Biochemist: The target is a WYL domain-containing protein from the Terrabacteria group: MKTIAKPIEMISWTEEDGRIHPVKFKITTHEGERQVYRVLQIYTTELDRVAGNKVYRFTCEIAINAMIKLCEIRYDLDSCRWVLFKI

The starting binder is an antibody Fv: VH: QVQLPESGPRLVKPSETLSLTCSVSGESITSSNYQWTWIRQHPGKGLEWIGNIYNTEVAFYSPSLKTRLTISIDTSKNQFYLRLNSATAADTAVYYCARIRSKLLDEYTYSRYFDVWGQGTTVTVSS VL: DIVMTQSPLSLPVTPGEPASISCRSSQSLLDRDGNDGLDWYLQKPGQSPQLLIYLASRRASGVPDRFSGSGSGTYFTLKISRVEAEDVGVYYCMQNLQLPYTFGQGTKVEIK

Where do they meet?

Structural biologist: Mostly on the target's strands, around Leu40, Gln41, Tyr43, Glu61 and Met67 to Leu70. VH covers most of that surface, while VL reaches Ala66, Met67 and both ends of the target chain. Binder residues carry a VH or VL label, and numbering is sequential along each chain. Every structure and effect on binding here is a computed judgment from a structure prediction model, with nothing measured.

Biochemist: Call the best design so far the template. What does VH S32A do?

Structural biologist: It is predicted to make no difference. In CDR-H1, serine only grazes target Gln41, and alanine grazes Gln41 and Ile42. VL Arg32 loses its hydrogen bond to the target's Ile87 backbone at no evident cost. The template stays.

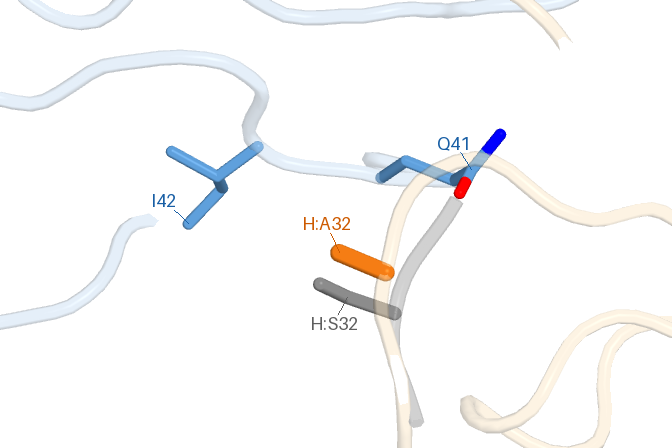
VH S32A is shown with the old side chain gray, the new one orange, and target Gln41 and Ile42 blue. Each close-up shows one of several predicted models, with close polar atoms joined by dashes; the description keeps to bonds found in a majority of the models.

Biochemist: And VL D33M, in CDR-L1?

Structural biologist: That is expected to hurt. Aspartate hydrogen-bonds to the backbone of target Met1, a job methionine's side chain is poorly suited to. The mutant cannot be placed reliably, so that explanation is an inference.

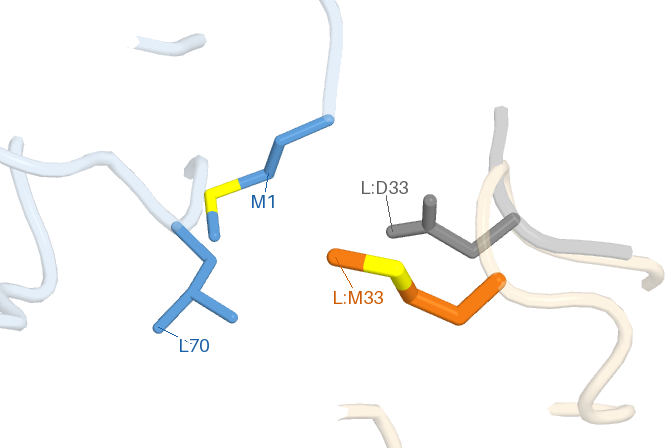
VL D33M is shown with target Met1 and Leu70.

Biochemist: What about VH S32K + VL L97Y?

Structural biologist: The pair is predicted to stabilize the complex and becomes the template. The lysine only brushes target Gln41 and Ile42. In CDR-L3, tyrosine rests on target Met67 as leucine did, while VL Gln98 loses that contact and VL Arg32 loses its Ile87 bond. An aromatic ring may suit methionine's sulfur, but neither replacement can be credited alone.

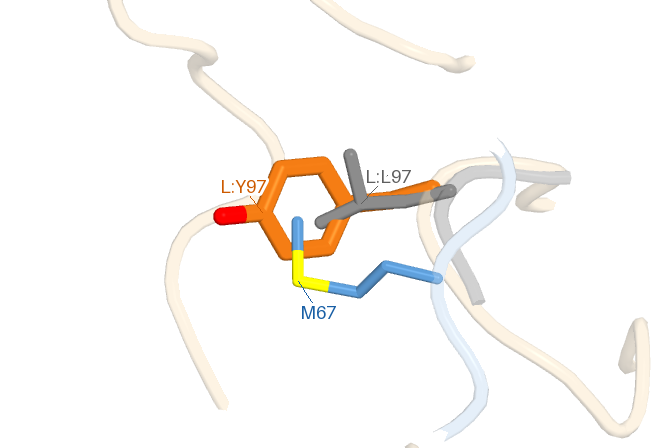
VL L97Y appears beside target Met67.

Biochemist: How does VH E107M fare, in CDR-H3?

Structural biologist: Predicted binding is about unchanged, so glutamate stays. Both side chains merely skim target Met1, probably too lightly for their chemistry to matter.

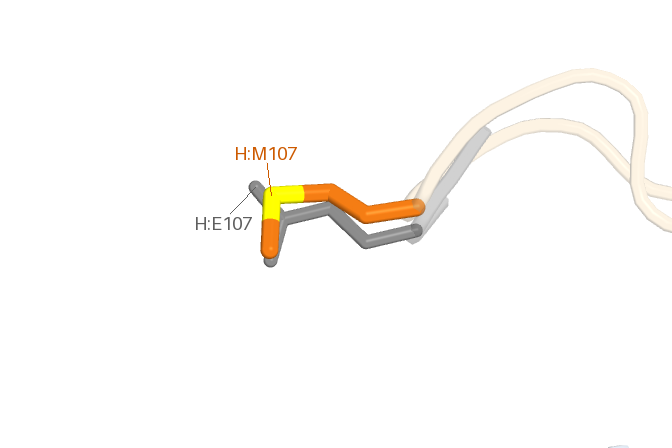
VH E107M is shown with no target residue near enough to draw.

Biochemist: And VH F60M, in CDR-H2?

Structural biologist: This mutant is predicted to destabilize the complex. Phenylalanine lies against target Leu40, Ala63 and Ile68, whereas methionine hardly reaches the first two. A flexible chain seems to cover this hydrophobic patch less well than a broad ring, and a new bond from VH Thr56 to the Leu40 backbone does not compensate.

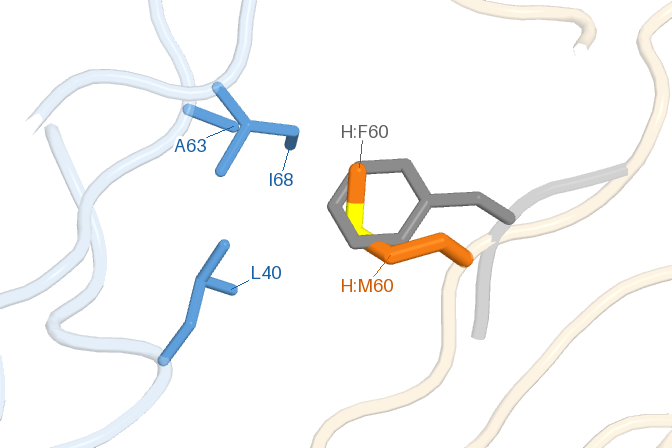
VH F60M is drawn with target Leu40, Ala63 and Ile68.

Biochemist: What happens with VH R112L, in CDR-H3?

Structural biologist: It is expected to hurt. Arginine both presses against target Ile68 and hydrogen-bonds to its backbone. Leucine's shorter side chain cannot donate that bond and scarcely meets Ile68. Hydrogen bonds appear elsewhere, but other contacts go, including VL Asp33 with target Met1. Arginine's reach and polar tip probably both matter.

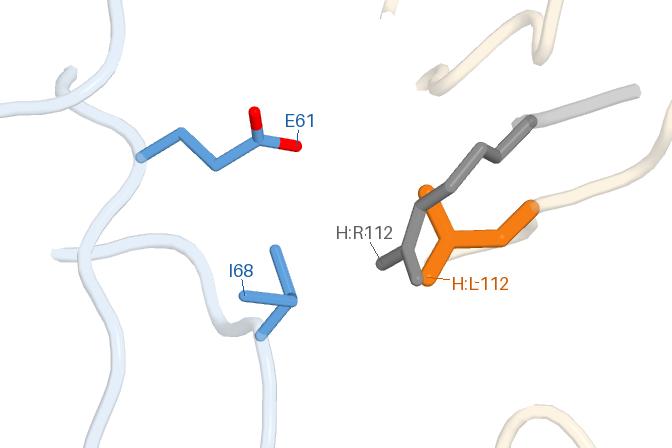
VH R112L is shown near target Glu61 and Ile68.

Biochemist: And VH Q35F + VH T56N?

Structural biologist: Together they are predicted to destabilize the complex, so neither is kept. In CDR-H1, glutamine lightly touches target Gln41 and Glu61, while phenylalanine sits against Glu61 and Ile68. The binder docks differently, and VH position 56, in CDR-H2, moves from grazing target Leu40 to grazing Met1 and Leu70. The bulky ring may force that shift, though this pair cannot establish it.

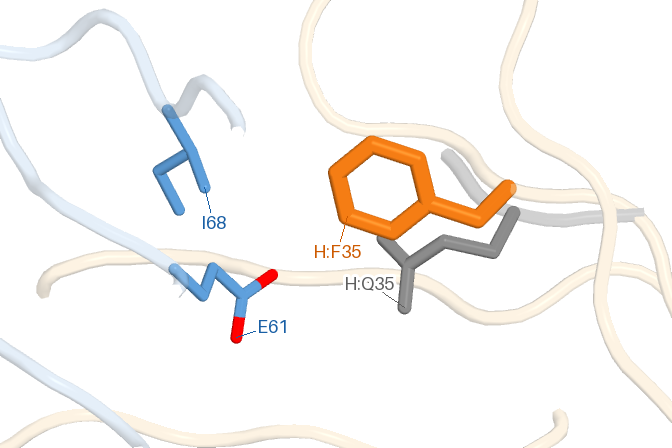
VH Q35F is shown with target Glu61 and Ile68, the old binder laid onto the new pose.

Biochemist: What about VH V58M + VL Y97N?

Structural biologist: That is expected to hurt badly. In CDR-H2, methionine keeps valine's contacts with target Arg38 and Leu40. Asparagine, however, gives up tyrosine's packing against target Met67 and only brushes Ile68. Uncovering Met67 is a plausible cause, although the replacements are not separated. A new salt bridge between VH Arg112 and target Glu61 does not rescue the mutant.

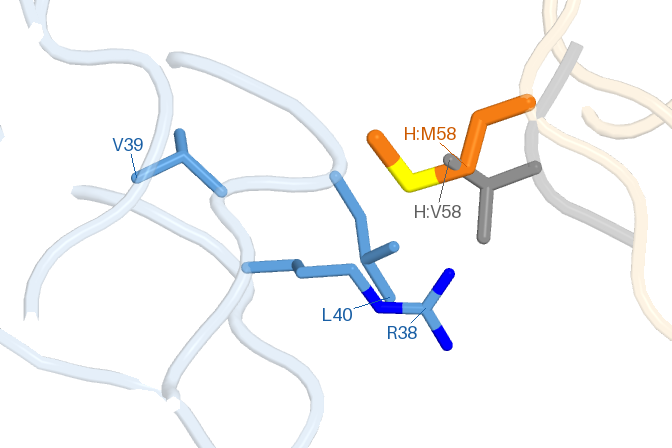
VH V58M appears with target Arg38, Val39 and Leu40.

Biochemist: And VH F60S?

Structural biologist: It is predicted to destabilize the complex greatly. No dependable pose emerges, but serine is small and polar, and presumably leaves target Leu40, Ala63 and Ile68 uncovered. That fits the milder loss with methionine, which at least remains hydrophobic.

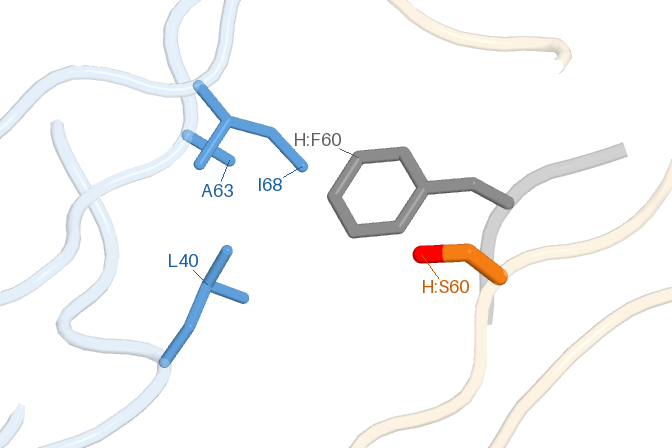
VH F60S is drawn with target Leu40, Ala63 and Ile68.

Biochemist: What does VH Y110S do, in CDR-H3?

Structural biologist: It is expected to help, and this mutant becomes the template. Tyrosine hydrogen-bonds to target Tyr43 and Glu61 and leans on Tyr43 and Leu70; serine keeps only the Leu70 contact. VH Tyr54 also lets go of Glu61, and VH Asn33 loses its bond to target Gln41. In exchange, VH Arg112 forms the salt bridge with Glu61, and VH Ser102 bonds to Gln41. The smaller residue may let its loop settle into better polar pairings.

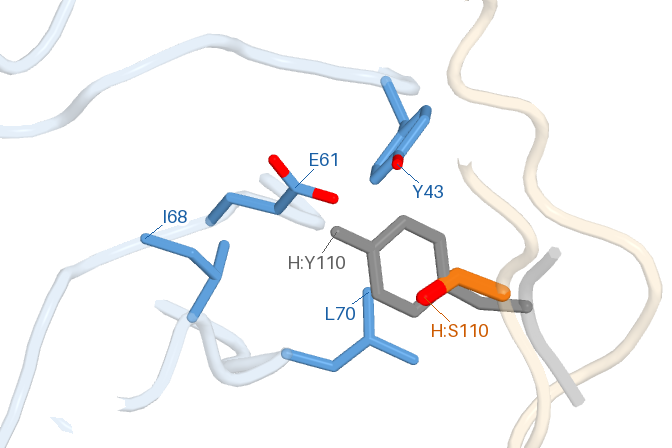
VH Y110S is shown among target Tyr43, Glu61, Ile68 and Leu70.

Biochemist: And VL Y101M, in CDR-L3?

Structural biologist: The replacement is expected to hurt. Tyrosine just reaches target Ile68, and methionine makes no lasting target contact. So faint a contact hardly explains the result; perhaps the ring supports the neighboring loops.

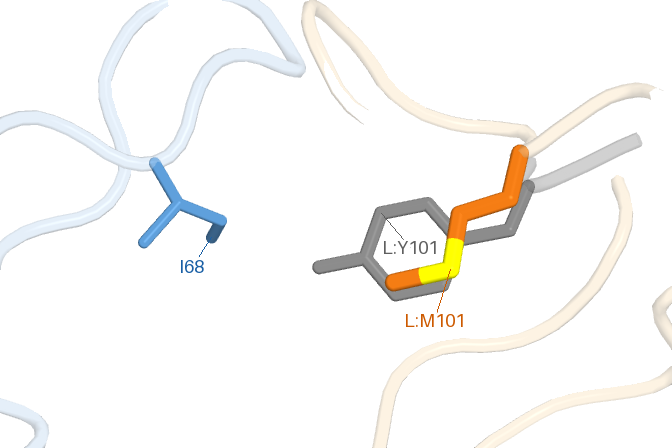
VL Y101M appears with target Ile68.

Biochemist: What about VH T56N alone?

Structural biologist: It is predicted to stabilize the complex and joins the template. Threonine hydrogen-bonds through its backbone to target Arg38 and also bonds to the Leu40 backbone. Asparagine instead bonds to the backbone of target Val39, possibly with better geometry. This casts suspicion on VH Q35F in the earlier pair, although the template has changed since.

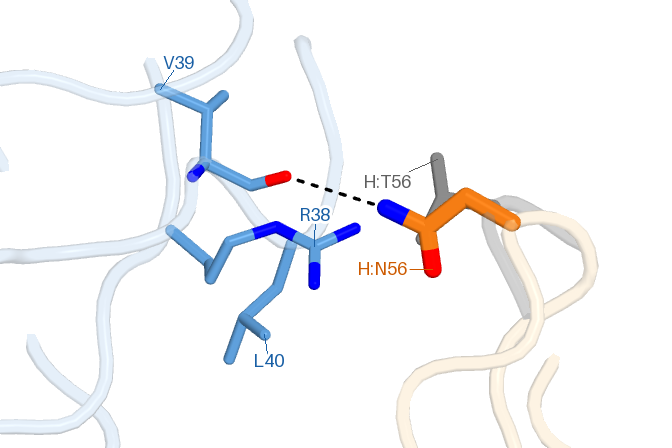
VH T56N is drawn beside target Arg38, Val39 and Leu40.

Biochemist: And VH N56W?

Structural biologist: Tryptophan is expected to hurt severely. It trades the Val39 backbone bond for packing against target Trp13, His21 and Ile42. Meanwhile VH Asn33 leaves target Tyr43, VH Val58 leaves Leu40, VL Leu99 leaves Ala66, and VH Lys32 approaches the similarly charged target Arg19. Accommodating the large ring apparently disturbs the wider interface.

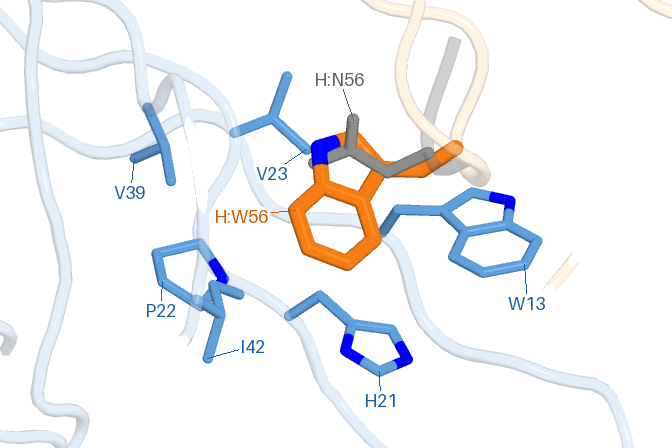
VH N56W is shown with target residues including Trp13, His21, Val39 and Ile42, the old binder laid onto the new pose.

Biochemist: How about VH D106T + VL D33N?

Structural biologist: The pair is predicted to be neutral and is not carried forward. Neither residue at VH position 106, in CDR-H3, holds a target contact. VL Asn33 preserves the bond to the target's Met1 backbone. Alongside VL D33M, this suggests that hydrogen bonding matters more there than charge.

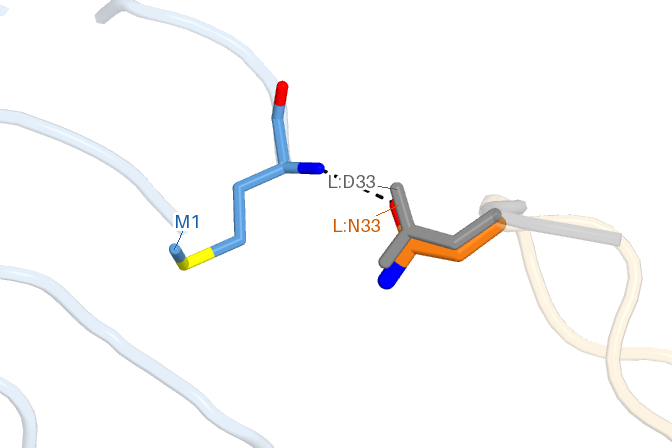
VL D33N appears beside target Met1.

Biochemist: And VL R59L, in CDR-L2?

Structural biologist: No real change is expected, and the template stands. Neither arginine nor leucine consistently reaches the target, which probably explains it.

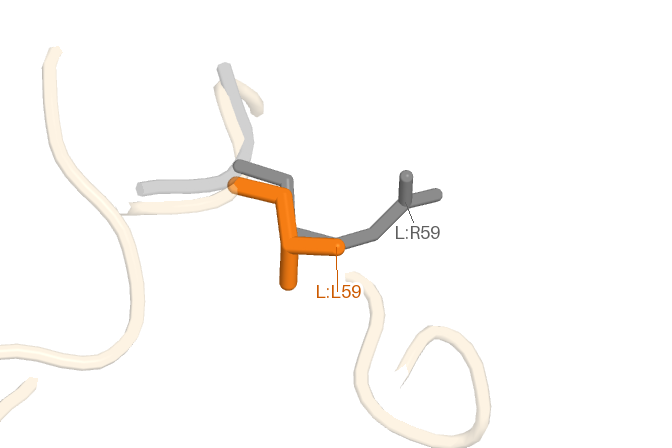
VL R59L is shown with no target residue close enough to draw.

Biochemist: Which design is best overall?

Structural biologist: The one carrying VH S32K + VH T56N + VH Y110S + VL L97Y. It is predicted to bind far better than the start, with a confidently modelled interface. Its sequence is: VH: QVQLPESGPRLVKPSETLSLTCSVSGESITSKNYQWTWIRQHPGKGLEWIGNIYNNEVAFYSPSLKTRLTISIDTSKNQFYLRLNSATAADTAVYYCARIRSKLLDEYTSSRYFDVWGQGTTVTVSS VL: DIVMTQSPLSLPVTPGEPASISCRSSQSLLDRDGNDGLDWYLQKPGQSPQLLIYLASRRASGVPDRFSGSGSGTYFTLKISRVEAEDVGVYYCMQNYQLPYTFGQGTKVEIK

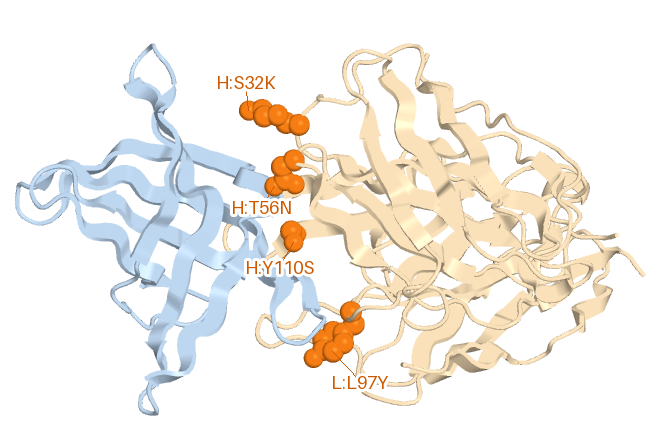
The whole final complex has the target pale blue, the binder pale orange, and side chains differing from the start as orange spheres.

Biochemist: So what does this target want from a binder?

Structural biologist: The predictions favor hydrophobic cover over its strands: an aromatic ring at VH 60 on target Leu40 and Ala63, and probably a large side chain at VL 97 on Met67, though that position only changes in pairs. VH Tyr54, VH Val58 and VH Leu104 add further packing.

Around that, they favor well-placed polar groups: VH Arg112 reaching target Glu61 while resting on Ile68, asparagine at VH 56 bonding to the Val39 backbone, and aspartate or asparagine at VL 33 for the Met1 backbone. They prefer serine to tyrosine at VH 110, but tyrosine to methionine at VL 101.

They disfavor removing the VH 60 ring, swapping those hydrogen-bonding side chains for hydrophobic ones, and putting a bulky ring at VH 56 or, less certainly, VH 35. The peripheral replacements at VH 106, VH 107 and VL 59 offer no predicted gain.